The target is a DUF7673 domain-containing protein from Pseudomonadales, possibly a single domain of it: MKTQTLTREEFIAQFIAKQEQERANCADMRKDPQACATVLWKLACGDTSGGRAASALLLSLWNNHFAANMRDVMGNLDIKHTEAVLGLLEHMGGGCWLERYLTQDQIVRVIDQWGEFHEVRRVRA

The starting binder was a 122-residue nanobody: DVQLVESGGGSVQAGGSLRLSCAASGRLFKYLLIAWFRQAPGKEREFVVAISLMDGSTSYADSVKGRFTISVDNAKDTVYLQMNSLKPEDTAVYYCAASFFSSVPPEDYKYWGLGTQVTVSS

The two are predicted to dock like this:
């Protein structure tokens, strides 16, 4: 007599396979830093835990006086958005590069909603 | 939106001092990179100094180091340029400019004032 319930091992295997499929579905976005920045920016405009996480990441890439706790960021994002983080980070380094992918108006929108939440320290007079 | 208004320009003899002001309007003042540029007649606009209002870091053109000092009054949302030991070659229209990006080429500053004239006579 066959049961229709999954074993623990079958459940774990299905879970892993679903995660790998979700990552594969992000492949075109993942290769495109502009798409990655746009996806994260749209999430950052929302008033959610994902929005707080995305905004922390974006502001920390924009200016070194903002900080993001990477466990909090990755723990509050679904796979689509964690793939967007990785795709964007591949194109960051050696200076400030976020302005290549977001306009000043887009950055201002995130600063206005989230800036005070993510500041590391006070601006010196 | 950011609006910038310069003041404090005028005429002074060589060796004198002037203080320029740049008053910024907008509730996001502390996040700005603010710079002074100057343009003499028939010449290209040149960078003078910038200050990041987030961390206070400054960058001066070599031609003004030691003579000019940039500062900020956060209570008045105003940046000052103290110009000492002025020389005739400092004669120009001085412009205040601002950006929310922390590193921009001069042509990419988004917000500009109308400028204030500084004249230094021998």
């Amino acid at each position: 007599m066959k049961t229709q319930t999954l074993t623990r091992e079958e459940f774990i295997a299905q879970f892993i396979a679903k995660q790998e499929q979700e990552r594969a579905n992000c492949a075109d976005m993942r290769k495109d830093p502009q798409a990655c920045a746009t996806v994260l920016w749209k999430l950052a405009c929302g008033d959610t835990s994902g929005g707080r996480a995305a905004s922390a990441l974006l502001l920390s890439l924009w200016n070194n006086h903002f900080a993001a706790n990477m466990r909090d960021v990755m723990g509050n994002l679904d796979i689509k958005h964690t793939e967007a983080v990785l795709g964007l980070l591949e194109h960051m380094g050696g200076g400030c590069w976020l302005e290549r992918y977001l306009t000043q108006d887009q950055i201002v929108r995130v600063i206005d909603q989230w800036g005070e939440f993510h500041e590391v320290r006070r601006v010196r007079a | 939106d950011v609006q910038l208004v310069e003041s404090g320009g005028g005429s002074v003899q060589a060796g004198g001092s002037l203080r320029l002001s740049c008053a910024a309007s907008g509730r996001l003042f502390k996040y700005l990179l603010i710079a002074w540029f100057r343009q003499a007649p028939g010449k290209e606009r040149e960078f003078v100094v910038a200050i990041s209002l987030m961390d206070g870091s400054t960058s001066y053109a070599d031609s003004v180091k030691g003579r000019f000092t940039i500062s900020v009054d956060n209570a008045k949302d105003t940046v000052y340029l103290q110009m000492n030991s002025l020389k005739p070659e400092d004669t120009a229209v001085y412009y205040c400019a601002a950006s929310f990006f922390s590193s921009v080429p001069p042509e990419d500053y988004k917000y500009w004032g109308l400028g204030t004239q500084v004249t230094v006579s021998s």

The site comprised target residues W62 to F66, mostly loop, a largely helical stretch from E99 to D112, and the loop residue E119. The nanobody's CDR1 reached all three parts, CDR2 lay against the first, and CDR3 spanned W62 and the region around Q104. Numbering is sequential along each chain and follows no antibody scheme. All structures and effects on binding were computed, not measured. Each trial modified the best design so far, called the parent.

Trial 1 made the substitution R27H in CDR1, where the arginine formed a salt bridge with target D112. The variant was predicted to bind about as strongly as the parent, which was retained. H27 hydrogen-bonded to D112, suggesting that a polar partner could serve there without a full positive charge.

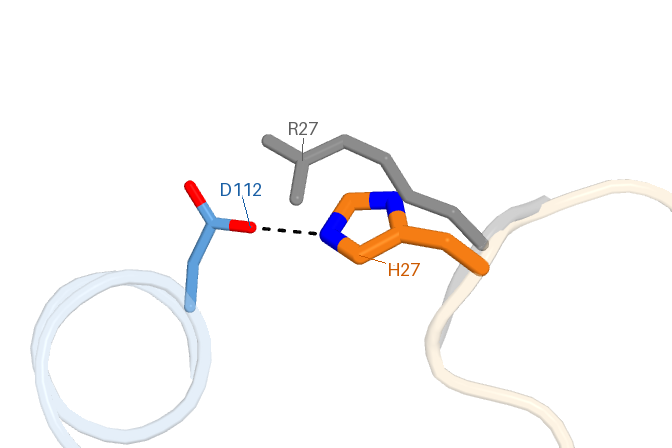
R27H beside target D112, with the old side chain in gray, the new one in orange and the target in blue. Here and below, any dashes link polar atoms that lie close in one sampled model; the text goes by what most predictions agree on, which may be fewer bonds.

Trial 2 combined L28Y in CDR1 with S103N in CDR3. L28 rested on target V108 and I111, while S103 only grazed target E99. The predicted effect on binding was an improvement, and both substitutions were kept. Y28 preserved the hydrophobic contacts and added a hydrogen bond to target D112, while N103 had no stable partner. Binder K30 and Y31 also gained backbone hydrogen bonds with the target loop. Tyrosine plausibly suited a nonpolar patch with an acidic edge, although its contribution was not isolated.

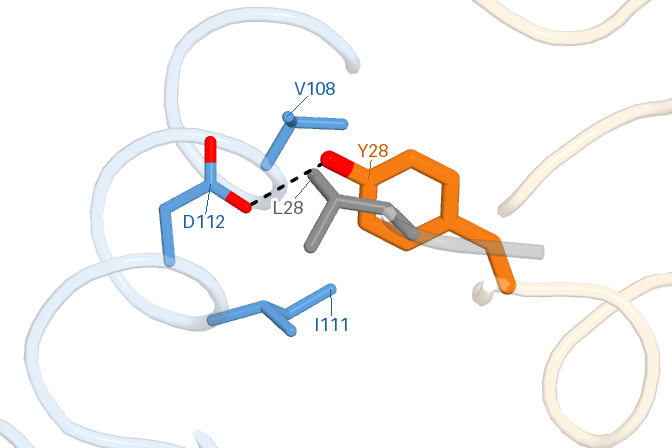
L28Y with target V108, I111 and D112.

Trial 3 introduced F101Y and D108W in CDR3. F101 sat among target W62, E99, L102, T103, Q104 and I107, and D108 had a backbone hydrogen bond with target Q104. The result was a far worse predicted binder, and it was discarded. It could not be placed reliably on the target, so its contacts offered no explanation. Burying a hydroxyl or replacing a small acid with a bulky ring could each have been costly.

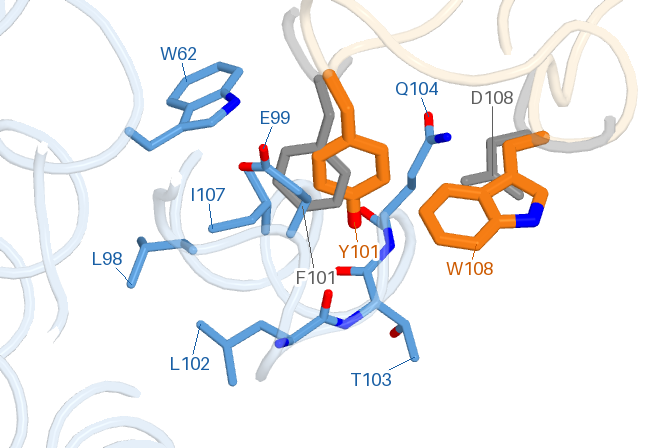
F101Y and D108W overlaid on the parent's pose, with target W62, L98, E99, L102, T103, Q104 and I107.

Trial 4 made L53G and M54I in CDR2, together with F101W. L53 brushed target H65, M54 lay against target N63 and N64, and F101 occupied the patch just described. The variant was predicted to bind more strongly and became the parent. W101 kept the phenylalanine's contacts and also reached target L98. G53 made a backbone hydrogen bond with target H65, and I54 paired its backbone with that of target N64. The larger ring may have filled the patch better, or CDR2 may have settled closer to the target loop.

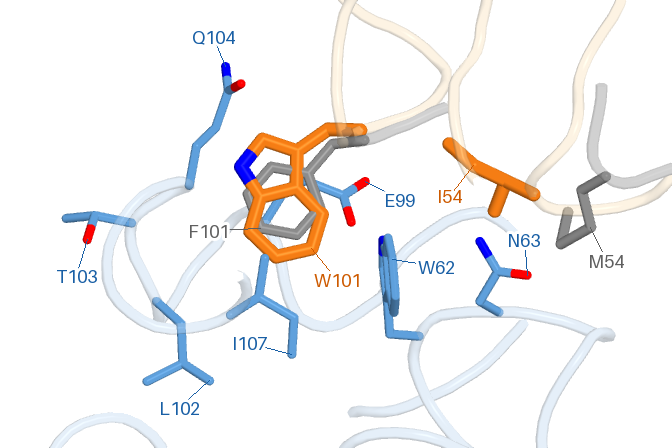
F101W and M54I with target W62, N63, E99, L102, T103, Q104 and I107.

Trial 5 paired S52N with D55E in CDR2. S52 had no lasting contact, and D55 had a backbone hydrogen bond with target N64. Judged against the parent, the effect was a reduction in predicted binding, so the pair was dropped. N52 found no partner and E55 kept the bond, leaving the loss unexplained by the contacts.

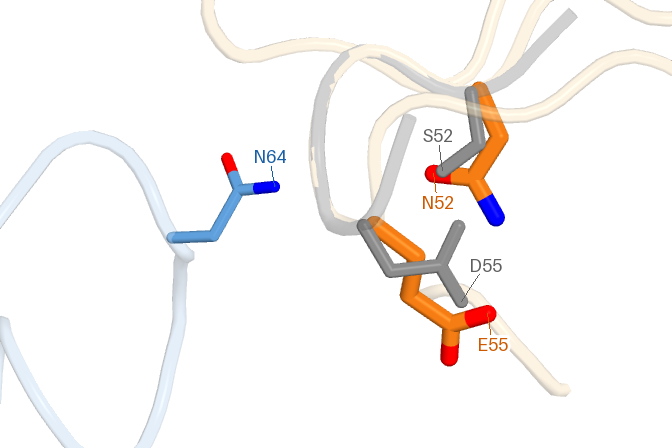
D55E and S52N near target N64.

Trial 6 tested Y31V in CDR1 with I54S. Y31 touched target W62, N63, H65, F66 and I111 and hydrogen-bonded to N63 and E119, while I54 had its backbone bond with target N64. This gave a much weaker binder in the prediction, and the parent stood. V31 still touched the loop but reached neither I111 nor E119. S54 bonded to N64, but binder G53 and D55 lost their backbone bonds. Valine was probably too short to span the site, though the changes in CDR2 may also have mattered.

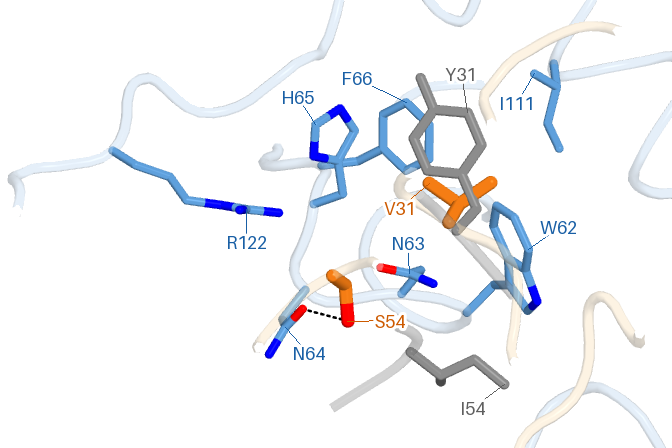
Y31V and I54S with target W62 to F66, I111 and R122.

Trial 7 combined I54W with the CDR3 substitutions S99Q and K110Y. I54 was bonded through its backbone to target N64; S99 skimmed target Q104, and K110 leaned on it. The variant was predicted to bind far less strongly and was set aside. No dependable binding geometry emerged. All three side chains had become bulkier, so crowding was one possible cause.

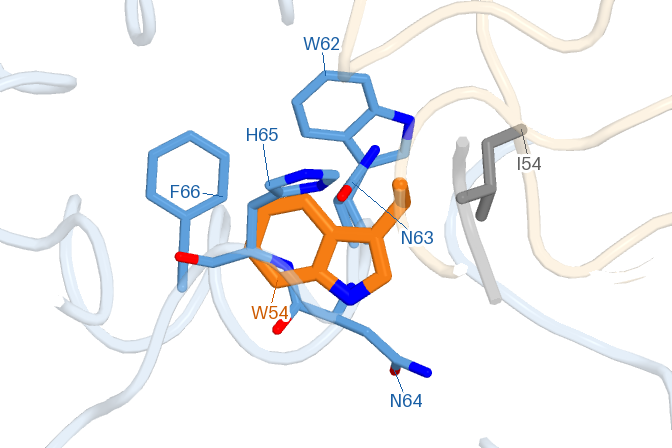
I54W overlaid on the parent's pose, with target W62 to F66.

Trial 8 made Y31K and D55R. Y31 linked the target's W62 to F66 segment with I111 and E119, and D55 had its backbone bond with target N64. The computed effect was a large reduction in binding, and neither substitution was kept. The variant's position on the target was uncertain. Lysine could in principle have paired with E119, but its flexible chain was probably a poor replacement for a flat ring, and the charge reversal at binder position 55 was another suspect.

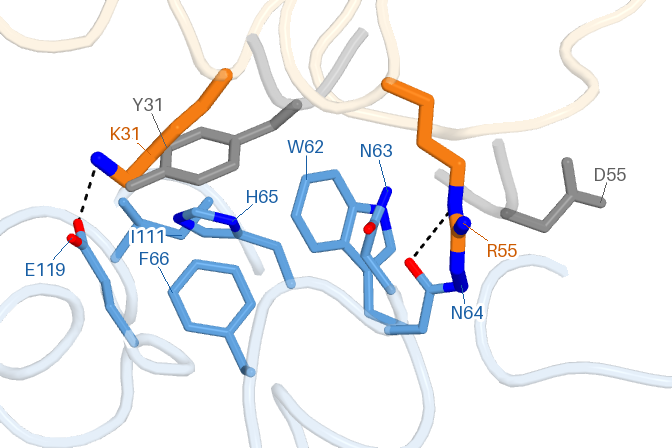
Y31K and D55R with target W62 to F66, I111 and E119.

Trial 9 joined R27H to L33P in CDR1. R27 formed its salt bridge with target D112, and L33 had no persistent contact. The pair gave a better predicted binder and was carried forward. H27 hydrogen-bonded to D112, while P33 stayed out of the interface. Binder L32 now touched target W62 and binder N103 touched target W97, although some contacts disappeared, including the bond from Y28 to D112. Since R27H alone had been neutral in an earlier parent, a reasonable inference is that proline, which restricts the backbone, helped by reshaping CDR1.

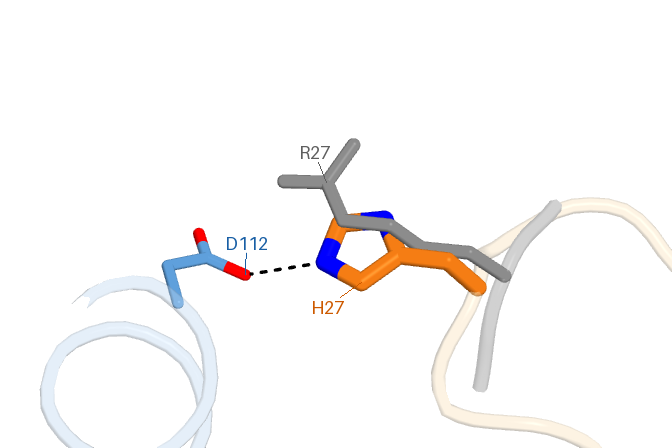
R27H with target D112.

Trial 10 introduced Y31G and G53S. Y31 now lay against target W62, H65, F66 and E119, with hydrogen bonds to N63 and E119; G53 scarcely met target N64. The variant was predicted to bind much less strongly and was rejected. G31 retained only the backbone bond with N63, and binder K30 lost its salt bridge with target E119. S53 gained a backbone bond with N64, which seemed too little to offset the missing ring.

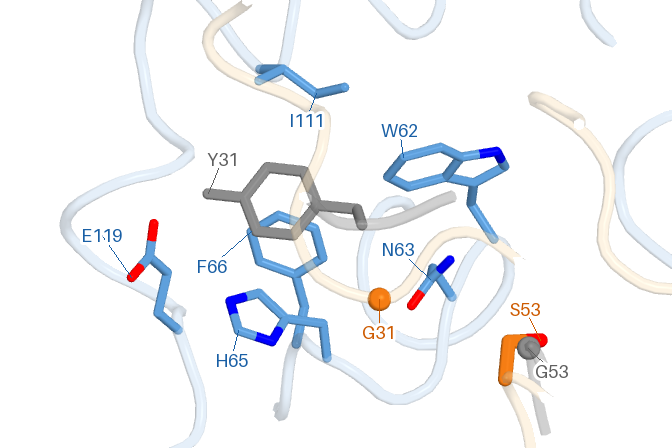
Y31G and G53S with target W62, N63, H65, F66, I111 and E119.

Trial 11 made the single substitution N103Q. The asparagine rested on target W97 and hydrogen-bonded to target E99. The predicted effect was a reduction in binding, so N103 stayed. Q103 lost both contacts and touched target G95 instead. Both side chains end in an amide, so the extra methylene probably carried that group out of position.

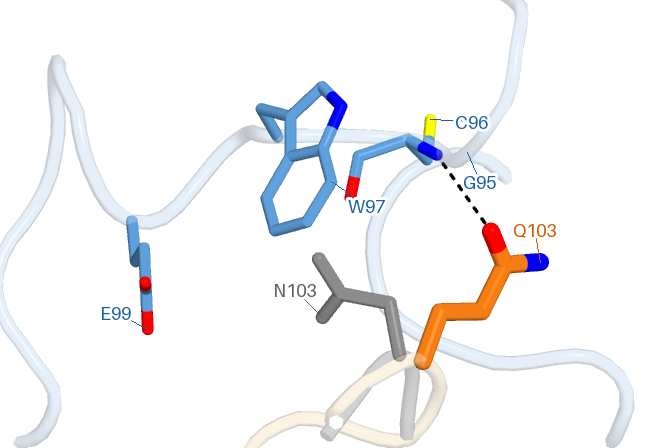
N103Q with target G95, C96, W97 and E99.

Trial 12 tested D55E alone, in a parent where D55 made only marginal contact with target N64. The result was a better predicted binder, which became the parent. E55 hydrogen-bonded to N64, binder I54 settled against target N64 and H65, and binder K30 regained a backbone bond with H65. The longer side chain apparently brought the same charge within reach of the loop. The loss in trial 5 may therefore have reflected S52N or the different parent.

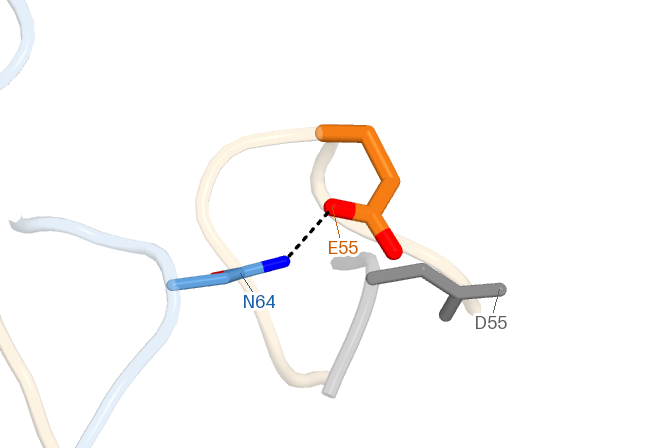
D55E beside target N64, with the earlier binder overlaid on the variant's pose.

Trial 13 made I54H. The isoleucine touched target N64 and H65 and had a backbone hydrogen bond with N64. The variant was expected to bind about as strongly as the parent, and I54 was retained. H54 preserved those interactions and also reached target V120, an addition that appeared to be worth little.

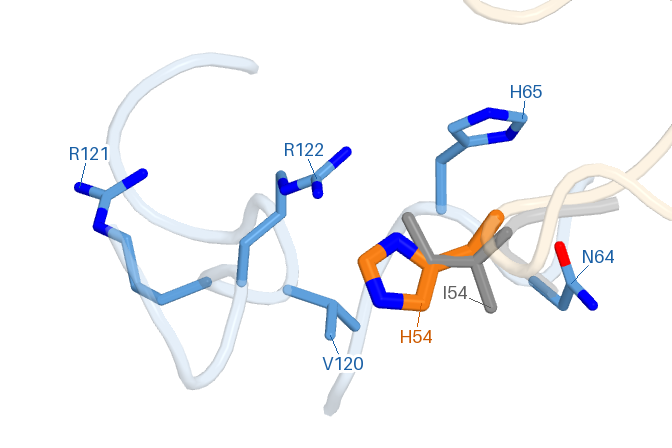
I54H with target N64, H65, V120, R121 and R122.

Trial 14 combined Y28F and Y31N. Y28 lay on target V108 and I111 and hydrogen-bonded to Q104, while Y31 bridged the target's W62 to F66 segment and E119. The effect was a large fall in predicted binding, and both tyrosines stayed. F28 shifted toward target W62, H65 and F66, N31 bonded only to target N64, and binder K30 lost its salt bridge. CDR1 seemed to have slipped, with F28 taking over the surface that Y31 had covered.

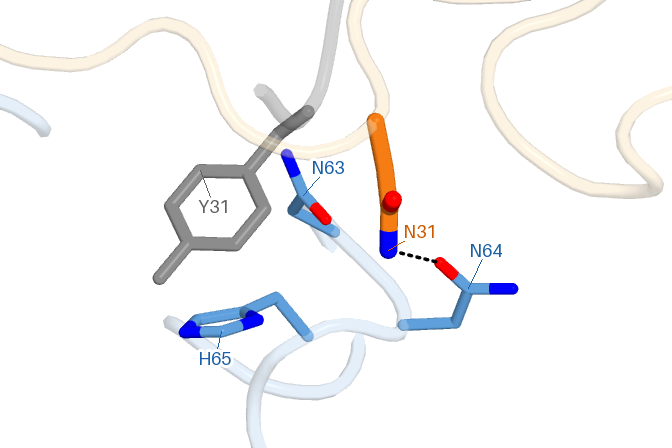
Y31N with target N63, N64 and H65, the earlier binder overlaid on the variant's pose.

Trial 15 paired I54T with F100Y in CDR3. I54 lay against target N64 and H65; F100 touched target W62, Q104, I107 and V108 and had a backbone bond with W62. This made a far poorer predicted binder, which was not kept. Y100 lost contact with I107, and T54 kept its backbone bond while touching target H65 and R122. Hydrogen bonds from CDR1 also rearranged. The added hydroxyl may have fitted badly in a largely nonpolar patch, but threonine could have shared the blame.

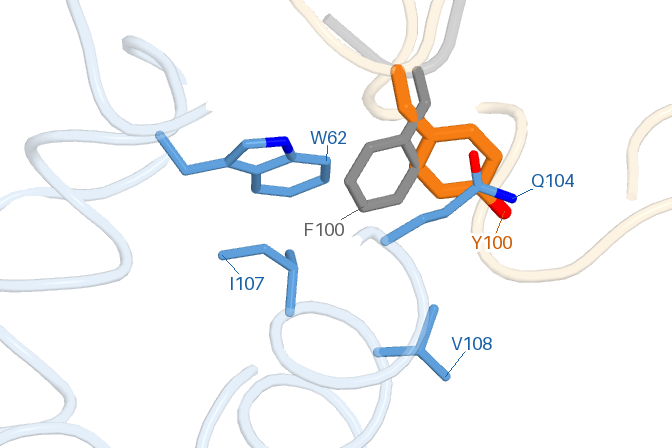
F100Y with target W62, Q104, I107 and V108.

Trial 16 made Y31A, I54G and Y111V, one in each CDR. Y31 spanned the target loop and E119, I54 touched target N64 and H65, and Y111 hydrogen-bonded to target Q104. The variant was predicted to bind far less strongly, leaving the parent in place. A31 lost target F66 and E119, G54 had only a backbone bond with target R122, and V111 had no stable contact. Shrinking three side chains probably removed too much of the interface.

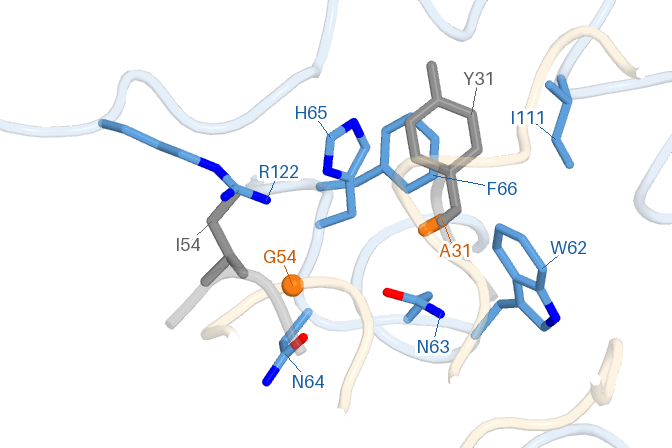
Y31A and I54G with target W62 to F66, I111 and R122.

The best design overall came from trial 12 and carried R27H, L28Y, L33P, L53G, M54I, D55E, F101W and S103N. It was predicted to bind far better than the starting nanobody, with a confidently modelled interface.

Its sequence was: DVQLVESGGGSVQAGGSLRLSCAASGHYFKYLPIAWFRQAPGKEREFVVAISGIEGSTSYADSVKGRFTISVDNAKDTVYLQMNSLKPEDTAVYYCAASFWSNVPPEDYKYWGLGTQVTVSS

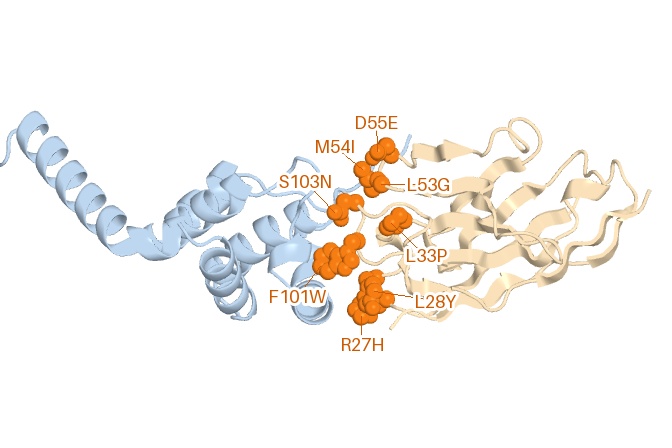
The final complex, with the target in pale blue, the binder in pale orange and side chains that differ from the start as orange spheres.

For this target, the predictions favored an aromatic core at binder positions 28, 31, 100 and 101. Y31 joined target W62, H65 and F66 to E119, which also formed a salt bridge with binder K30. Every variant lacking Y31 fared far worse, although each carried other substitutions. Y28 covered target V108 and I111, while F100 and W101 lay between target W62 and the helix bearing Q104 and I107.

Around that core, the predictions favored polar side chains of suitable length: glutamate at binder position 55 for target N64, and asparagine over glutamine at 103 for target W97 and E99. Binder position 27 accepted arginine or histidine, 54 accepted isoleucine or histidine, and proline at 33 may have helped indirectly. With the caution that these changes were tried only in combinations, the predictions argued against small or non-aromatic residues at 31, tyrosine at 100 or 101, and added bulk at 99, 108 and 110, near target Q104.